# Side-chain swaps in a nanobody against PaREP6

The target is PaREP6, from Thermoproteota: MEEVVEAFEEGRRVRREWADWEFINSLPPKLRAALKYYVETGDIYVASRIAGLSVDEFNELRIRARVPSVT

The starting nanobody, numbered sequentially like the target: EVQLVESGGGVVQPGGSLRLSCVASRITHSLSIPAWYRQTPGNQRDWLATIFSSGSTEYADSVKGRFTVSRDNAKNTVYLQMNSLRPEDTALYYCRDLLGGYWGQGTLVTVSS

Here is the predicted structure of the unmutated complex.
Amino acid sequence: MEEVVEAFEEGRRVRREWADWEFINSLPPKLRAALKYYVETGDIYVASRIAGLSVDEFNELRIRARVPSVT
Amino acid sequence: EVQLVESGGGVVQPGGSLRLSCVASRITHSLSIPAWYRQTPGNQRDWLATIFSSGSTEYADSVKGRFTVSRDNAKNTVYLQMNSLRPEDTALYYCRDLLGGYWGQGTLVTVSS
Repeated sequence: MEEVVEAFEEGRRVRREWADWEFINSLPPKLRAALKYYVETGDIYVASRIAGLSVDEFNELRIRARVPSVT
Repeated sequence: EVQLVESGGGVVQPGGSLRLSCVASRITHSLSIPAWYRQTPGNQRDWLATIFSSGSTEYADSVKGRFTVSRDNAKNTVYLQMNSLRPEDTALYYCRDLLGGYWGQGTLVTVSS
């Protein structure tokens, strides 16, 4: 139980640390909100819906924003 | 190497119209999610409009109803139709491909009576 919570929080910490915030903050509001959501949760399916993108398109945007895919 | 080239800027009277174009330097490099921005001296580049691969569009509130973004995939070109122009629209206008991360050099629009 605690191990899962710690792994989840570590994933969030890594995503926050590596993310290119200058790039993310320059994006249109919908895409910016979607990437911020992904940084906090690691949930690509919900984040892609927020962005209005396919999962593949969101994954390309995530890579451009330097957000790792750790959960 | 991909470069984006904006064109169509110029001087226009208030209430007038302009159509900006943005073309990728290589025809084989499609614009994936093109977007338009503008910048005034001393300020950040402000997002204006995006056209998604689905064809859906989004606009900043400041230009909604006056500006229309569109694309012509055969020409690898994206357009910004600007209507009902105001002096406040005077700026350097940039094209950007959001997934590719590319910016253009900008085209100047001056709205002056």

Every structure and outcome here comes from computer prediction, with nothing measured at the bench.

Candidate 1. Gly100→Arg replaces a CDR3 glycine that only grazes the target's Arg64. The swap is expected to reduce affinity sharply and is dropped. No reliable complex emerges, so the cause is uncertain, though a positive charge near Arg64 could be unfavorable.

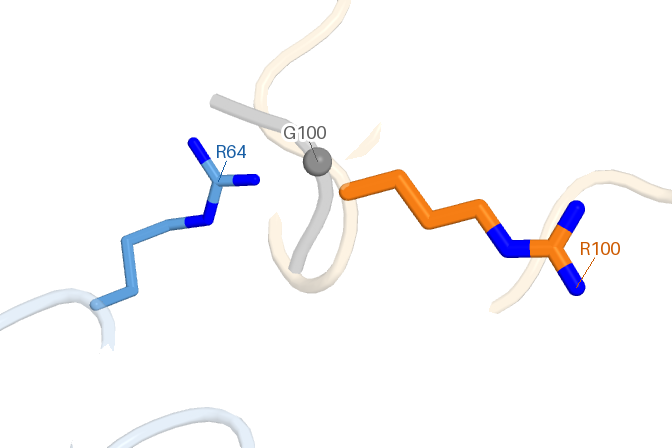
Gly100→Arg beside target Arg64, with the old side chain gray, the new one orange and target residues blue. These views use one predicted model apiece and draw its polar contacts as dashes; the discussion ignores those that don't recur across predictions.

Candidate 2. Phe52→Tyr adds a hydroxyl to a CDR2 ring resting on the target's Leu53. This candidate is predicted to bind better and becomes the parent sequence. The ring now lies against target Lys30 and Leu31, while the binder's Glu58 trades its salt bridge with Lys30 for a hydrogen bond to that residue's backbone. Tyrosine may suit this partly polar, partly greasy patch.

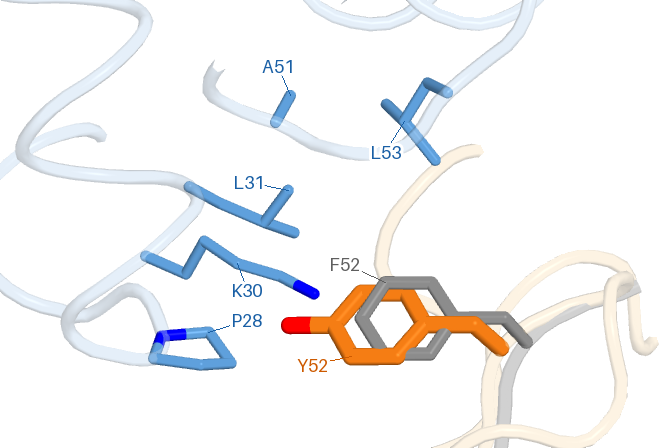
Phe52→Tyr near target Lys30, Leu31, Ala51 and Leu53.

Candidate 3. Glu58→Met removes the CDR2 acid that hydrogen-bonds to the backbone of target Lys30. Predicted binding is worse, so Glu58 stays. Methionine leans on Lys30, while the binder's Tyr52 leaves that lysine and bonds to the backbone of target Ala51. Nonpolar contact seems a poor substitute for an acid here.

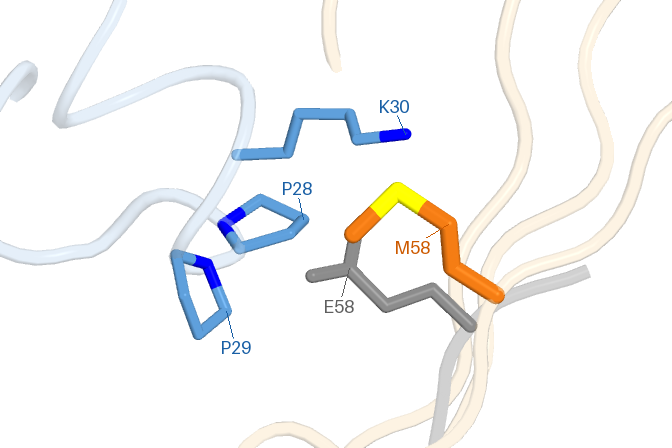
Glu58→Met beside target Pro28, Pro29 and Lys30.

Candidate 4. Thr50→Arg + Leu98→Tyr alters two residues at the target's Pro28, which Thr50 in CDR2 brushes and Leu98 in CDR3 presses against. The pair is expected to reduce affinity greatly and is discarded. The binder has no dependable placement; either larger side chain might crowd the proline.

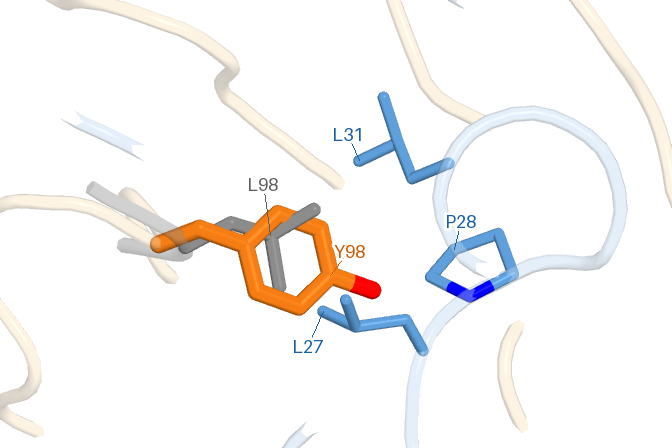
Leu98→Tyr near target Leu27, Pro28 and Leu31.

Candidate 5. Glu58→Asp + Gly100→Arg shortens the acid bonded to the backbone of target Lys30 and replaces the glycine near target Arg64. Together they are expected to enhance affinity, and both enter the parent sequence. Asp58 forms a salt bridge with Lys30, and Arg100 forms one with target Glu60. Matched charges probably help, though neither swap can be credited alone. The same arginine fared badly in candidate 1, so its effect appears to depend on the surrounding sequence.

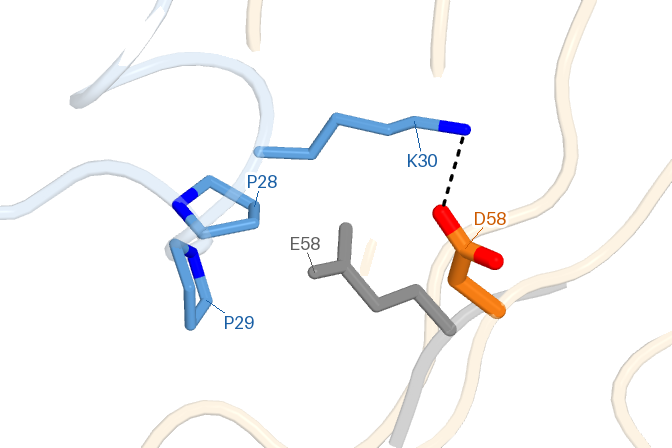
Glu58→Asp beside target Pro28, Pro29 and Lys30.

Candidate 6. Ser53→Asn changes a CDR2 hydrogen-bond partner of the target's Glu57. Predicted affinity is essentially unchanged, and serine is retained. Asparagine keeps the bond, although the binder's Leu99 loses touch with target Glu60. Either small polar donor seems adequate.

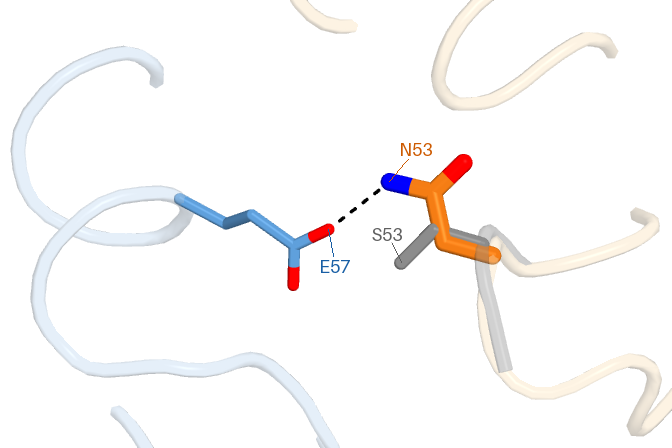
Ser53→Asn facing target Glu57.

Candidate 7. Ile33→Val + Leu98→Ile + Gly101→Asn involves a CDR1 residue touching target Leu53, the leucine on target Pro28, and a CDR3 glycine skimming target Phe23 and Arg64. The trio is predicted to bind better and is carried forward. Val33 largely withdraws from Leu53, but Ile98 covers target Leu27 as well as Pro28, and Asn101 settles against Phe23 and Arg64. The backbone of binder Leu99 also gains a hydrogen bond to Arg64. A closer CDR3 fit is the likely benefit, though the swaps are not tested separately.

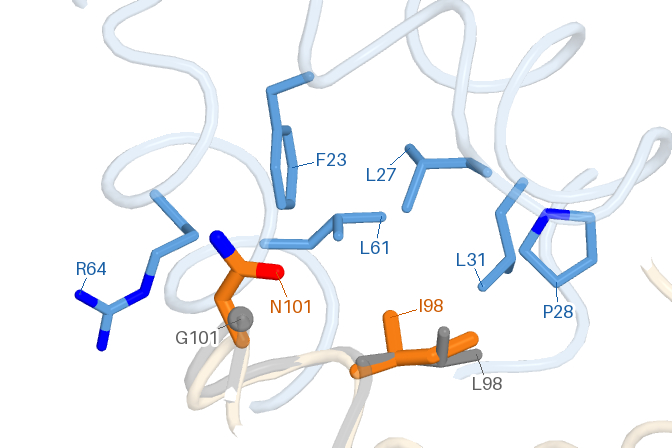
Leu98→Ile and Gly101→Asn among target Phe23, Leu27, Pro28 and Arg64.

Candidate 8. Ser53→Val + Asp58→Glu + Ile98→Pro changes the binder's partners for target Glu57, Lys30 and the Leu27–Pro28 patch, respectively. A large drop in affinity is expected, and the parent sequence stands. Val53 makes no lasting contact, Glu58 rests on target Pro29 without a salt bridge, and Pro98 shifts to target Leu27 and Leu31. The lost polar bonds may be responsible, as may proline's constraint on the loop.

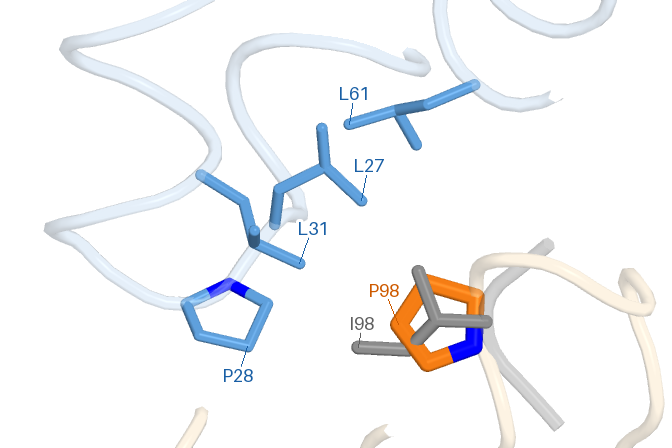
Ile98→Pro near target Leu27, Pro28, Leu31 and Leu61.

Candidate 9. Ile98→Asp + Leu99→Val + Arg100→Met rewrites the middle of CDR3. Ile98 covers target Leu27 and Pro28, while Leu99 lies along target Glu57, Glu60 and Leu61 and bonds to Arg64 through its backbone. Arg100 by now only brushes that arginine. The candidate is predicted to bind far worse and is set aside. No trustworthy complex is obtained; putting an acid on a hydrophobic patch is one plausible cause.

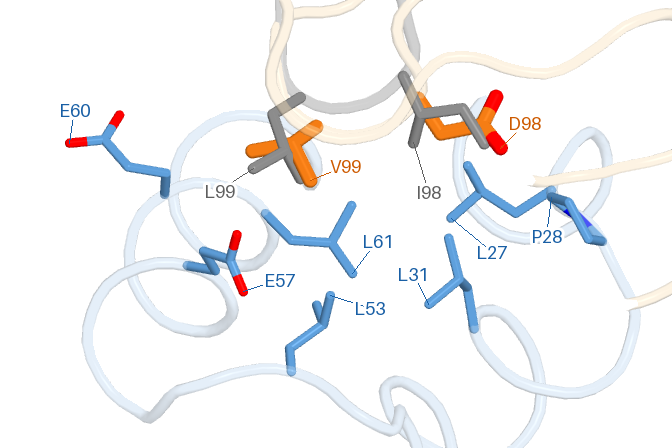
Ile98→Asp and Leu99→Val near target Leu27, Pro28, Glu57, Glu60 and Leu61.

Candidate 10. Tyr52→Glu + Asp58→Tyr + Leu99→Val replaces the ring now spanning target Lys30 and Leu53, the acid paired with Lys30, and the leucine along target Glu57, Glu60 and Leu61. These swaps are expected to reduce affinity substantially, and none is kept. Glu52 takes over the salt bridge, and Tyr58 touches and hydrogen-bonds to Lys30. Val99 keeps the backbone bond to target Arg64, but its side chain reaches only Glu60. Satisfying the lysine apparently cannot offset lost contact with target Leu53 and Leu61.

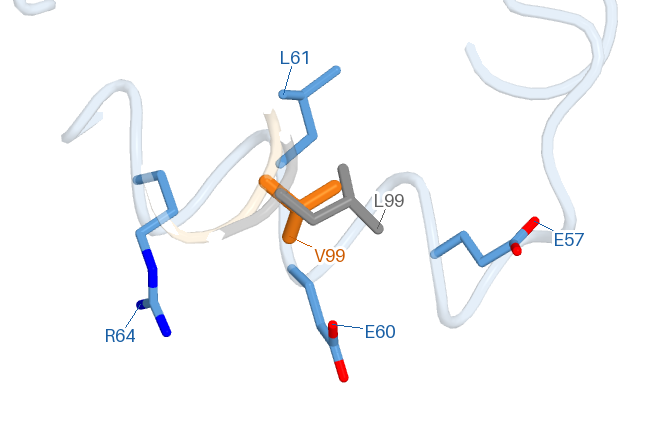
Leu99→Val beside target Glu57, Glu60, Leu61 and Arg64.

Candidate 11. Arg96→Lys alters a CDR3 residue that hydrogen-bonds to both the side chain and backbone of target Ser26. Despite the conserved charge, predicted binding is far worse, so arginine stays. Lysine hardly reaches Ser26 or nearby Phe23, and the binder's Asp58 loses its salt bridge to target Lys30. This lone swap suggests that the reach and hydrogen-bond geometry of arginine's guanidinium group matter beyond its charge.

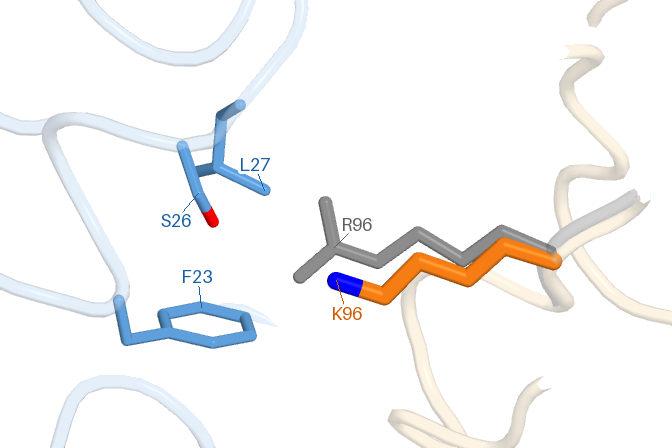
Arg96→Lys near target Phe23, Ser26 and Leu27.

Candidate 12. Ser53→His + Leu99→Tyr puts rings in place of the serine bonded to target Glu57 and the leucine along Glu57, Glu60 and Leu61. Affinity is expected to fall steeply, and the pair is rejected. His53 loses the hydrogen bond. Tyr99 keeps most of leucine's contacts and bonds to the backbone of Glu57, while the binder's Tyr52 moves from target Leu53 to Leu31. The added bulk may displace CDR2.

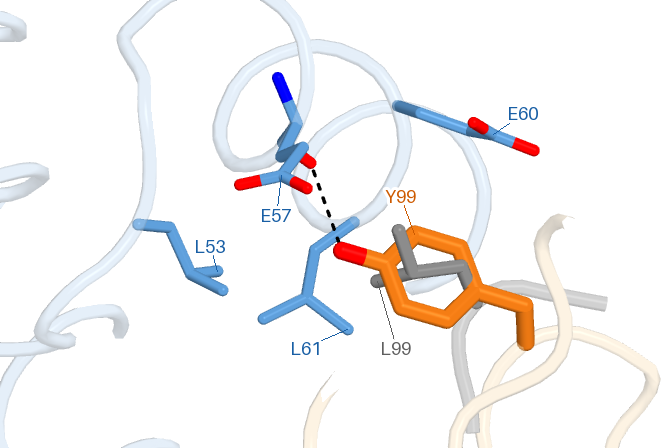
Leu99→Tyr beside target Leu53, Glu57, Glu60 and Leu61.

Candidate 13. Pro34→Val + Arg100→Lys changes a CDR1 proline with no stable target contact and the arginine that grazes target Arg64. The combination is expected to enhance affinity and becomes the parent sequence. Lys100 forms a salt bridge with target Glu60, despite lying near the like-charged Arg64. That bridge is a plausible contributor, but Val34, still off the interface, could help indirectly.

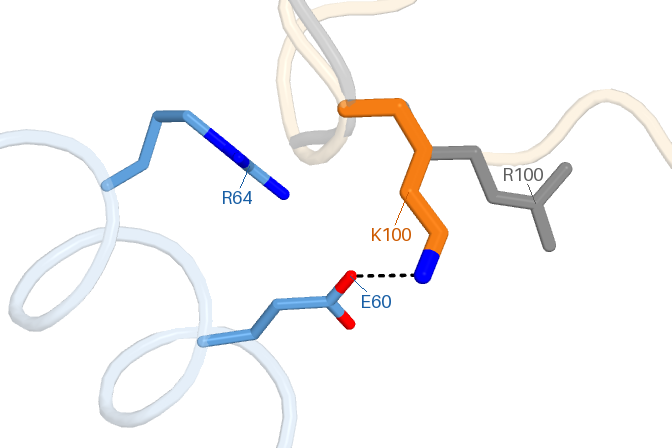
Arg100→Lys near target Glu60 and Arg64.

Candidate 14. Asp58→Asn + Arg96→Lys + Leu99→Asp alters the binder's salt bridge to target Lys30, its hydrogen bonds to Ser26, and its leucine along Glu57, Glu60 and Leu61. The result is predicted to bind much worse and is abandoned. The complex is too uncertain to reveal contacts. Lys96 was already costly alone, and Asp99 would probably be repelled by the target's glutamates.

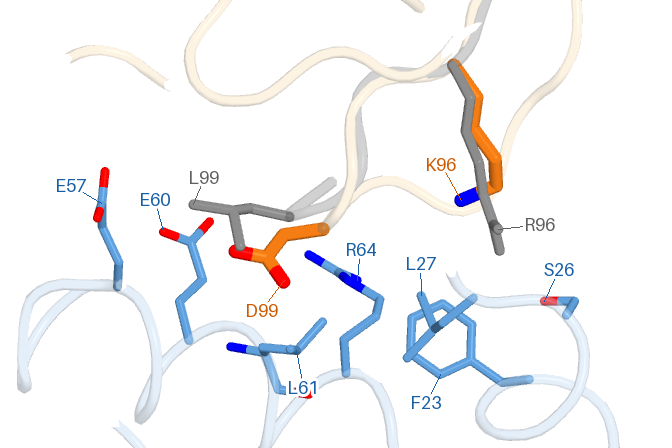
Leu99→Asp and Arg96→Lys overlaid on the parent's pose, near target Ser26, Glu57, Glu60 and Leu61.

Candidate 15. Tyr52→Phe + Lys100→Tyr removes the hydroxyl from the ring on target Lys30 and Leu53 and replaces the lysine paired with target Glu60. This is expected to reduce affinity, so neither swap is adopted. Phe52 sits on target Leu31 and Leu53, Tyr100 merely skims Arg64, and the salt bridges from binder positions 58 and 100 disappear. Those losses offer a likely explanation, and candidate 2 also favored tyrosine at 52.

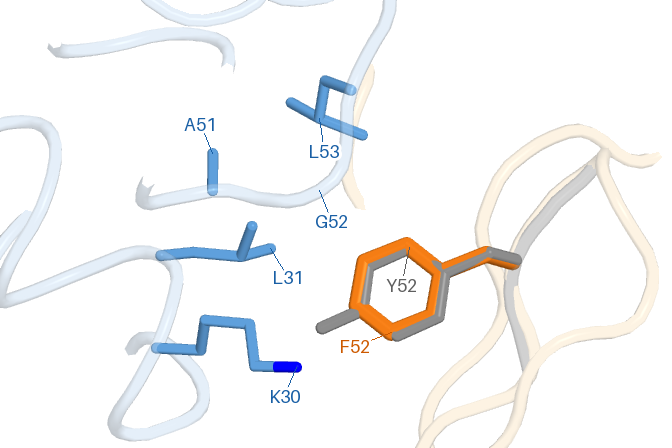
Tyr52→Phe near target Lys30, Leu31 and Leu53.

Candidate 16. Ile98→Gly + Lys100→Tyr strips away the side chain covering target Leu27 and Pro28 and replaces the partner of target Glu60. Binding is predicted to be far worse, leaving the parent sequence unchanged. Gly98 makes only glancing contacts, Tyr100 rests on target Arg64 with no salt bridge, and the binder's Leu99 lets go of Glu60 and Leu61. Ile98 may both fill the hydrophobic patch and steady its neighbor.

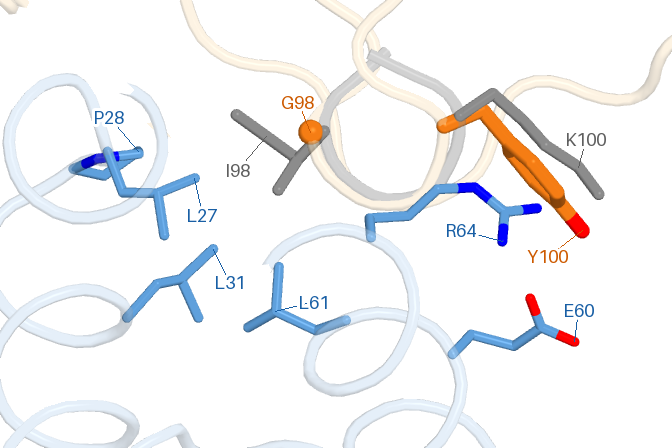
Ile98→Gly and Lys100→Tyr near target Leu27, Pro28, Glu60 and Arg64.

Candidate 17. Val33→Ile + Tyr52→Asp enlarges a valine faintly touching target Leu53 and Glu57 and replaces the ring on Lys30 and Leu53. The candidate is predicted to bind worse and is not kept. Ile33 regains contact with Leu53, but Asp52 only brushes target Gly52, and the binder's Lys100 loses its bridge to target Glu60. The missing ring probably outweighs what isoleucine adds.

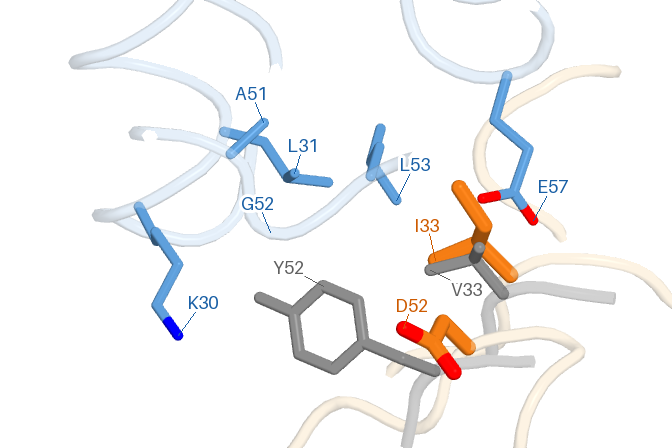
Tyr52→Asp and Val33→Ile near target Lys30, Gly52, Leu53 and Glu57.

The best design overall is candidate 13, predicted to bind far better than the starting nanobody: EVQLVESGGGVVQPGGSLRLSCVASRITHSLSVVAWYRQTPGNQRDWLATIYSSGSTDYADSVKGRFTVSRDNAKNTVYLQMNSLRPEDTALYYCRDILKNYWGQGTLVTVSS

It carries Ile33→Val + Pro34→Val + Phe52→Tyr + Glu58→Asp + Leu98→Ile + Gly100→Lys + Gly101→Asn, and its interface is modelled with confidence.

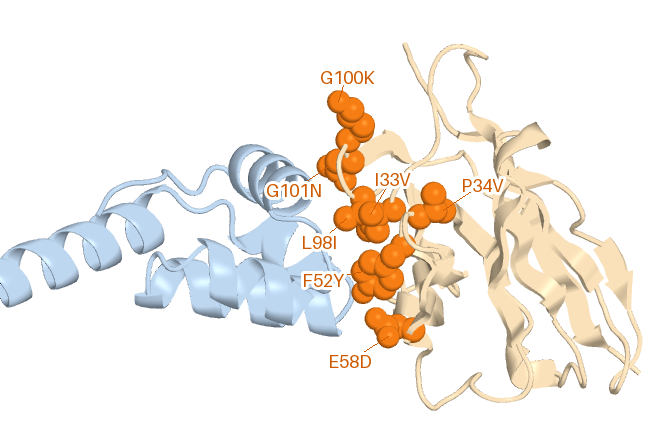
The final complex, with the target pale blue, the binder pale orange and side chains that differ from the start as orange spheres.

Against PaREP6, the predictions favor a nonpolar core supported by well-placed polar groups. Binder position 98 suits a branched hydrophobic residue such as isoleucine over target Leu27 and Pro28, with framework Trp47 against Pro28 and Pro29. Position 99 suits leucine along target Glu57, Glu60 and Leu61, and position 52 suits tyrosine across Lys30 and Leu53.

Among polar contacts, the clearest preference is for binder Arg96 at target Ser26, whose backbone also bonds to framework Tyr37. The predictions further favor an acid at 58 for target Lys30 and serine or asparagine at 53 for target Glu57. Lys100 by target Glu60 and Asn101 against Phe23 and Arg64 also appear helpful, though each arrives with other swaps.

The predictions argue directly against lysine at binder position 96 and methionine at 58. On evidence from combined swaps, they also disfavor acids at 52, 98 or 99; glycine, proline or tyrosine at 98; valine or tyrosine at 99; valine or histidine at 53; and tyrosine at 100.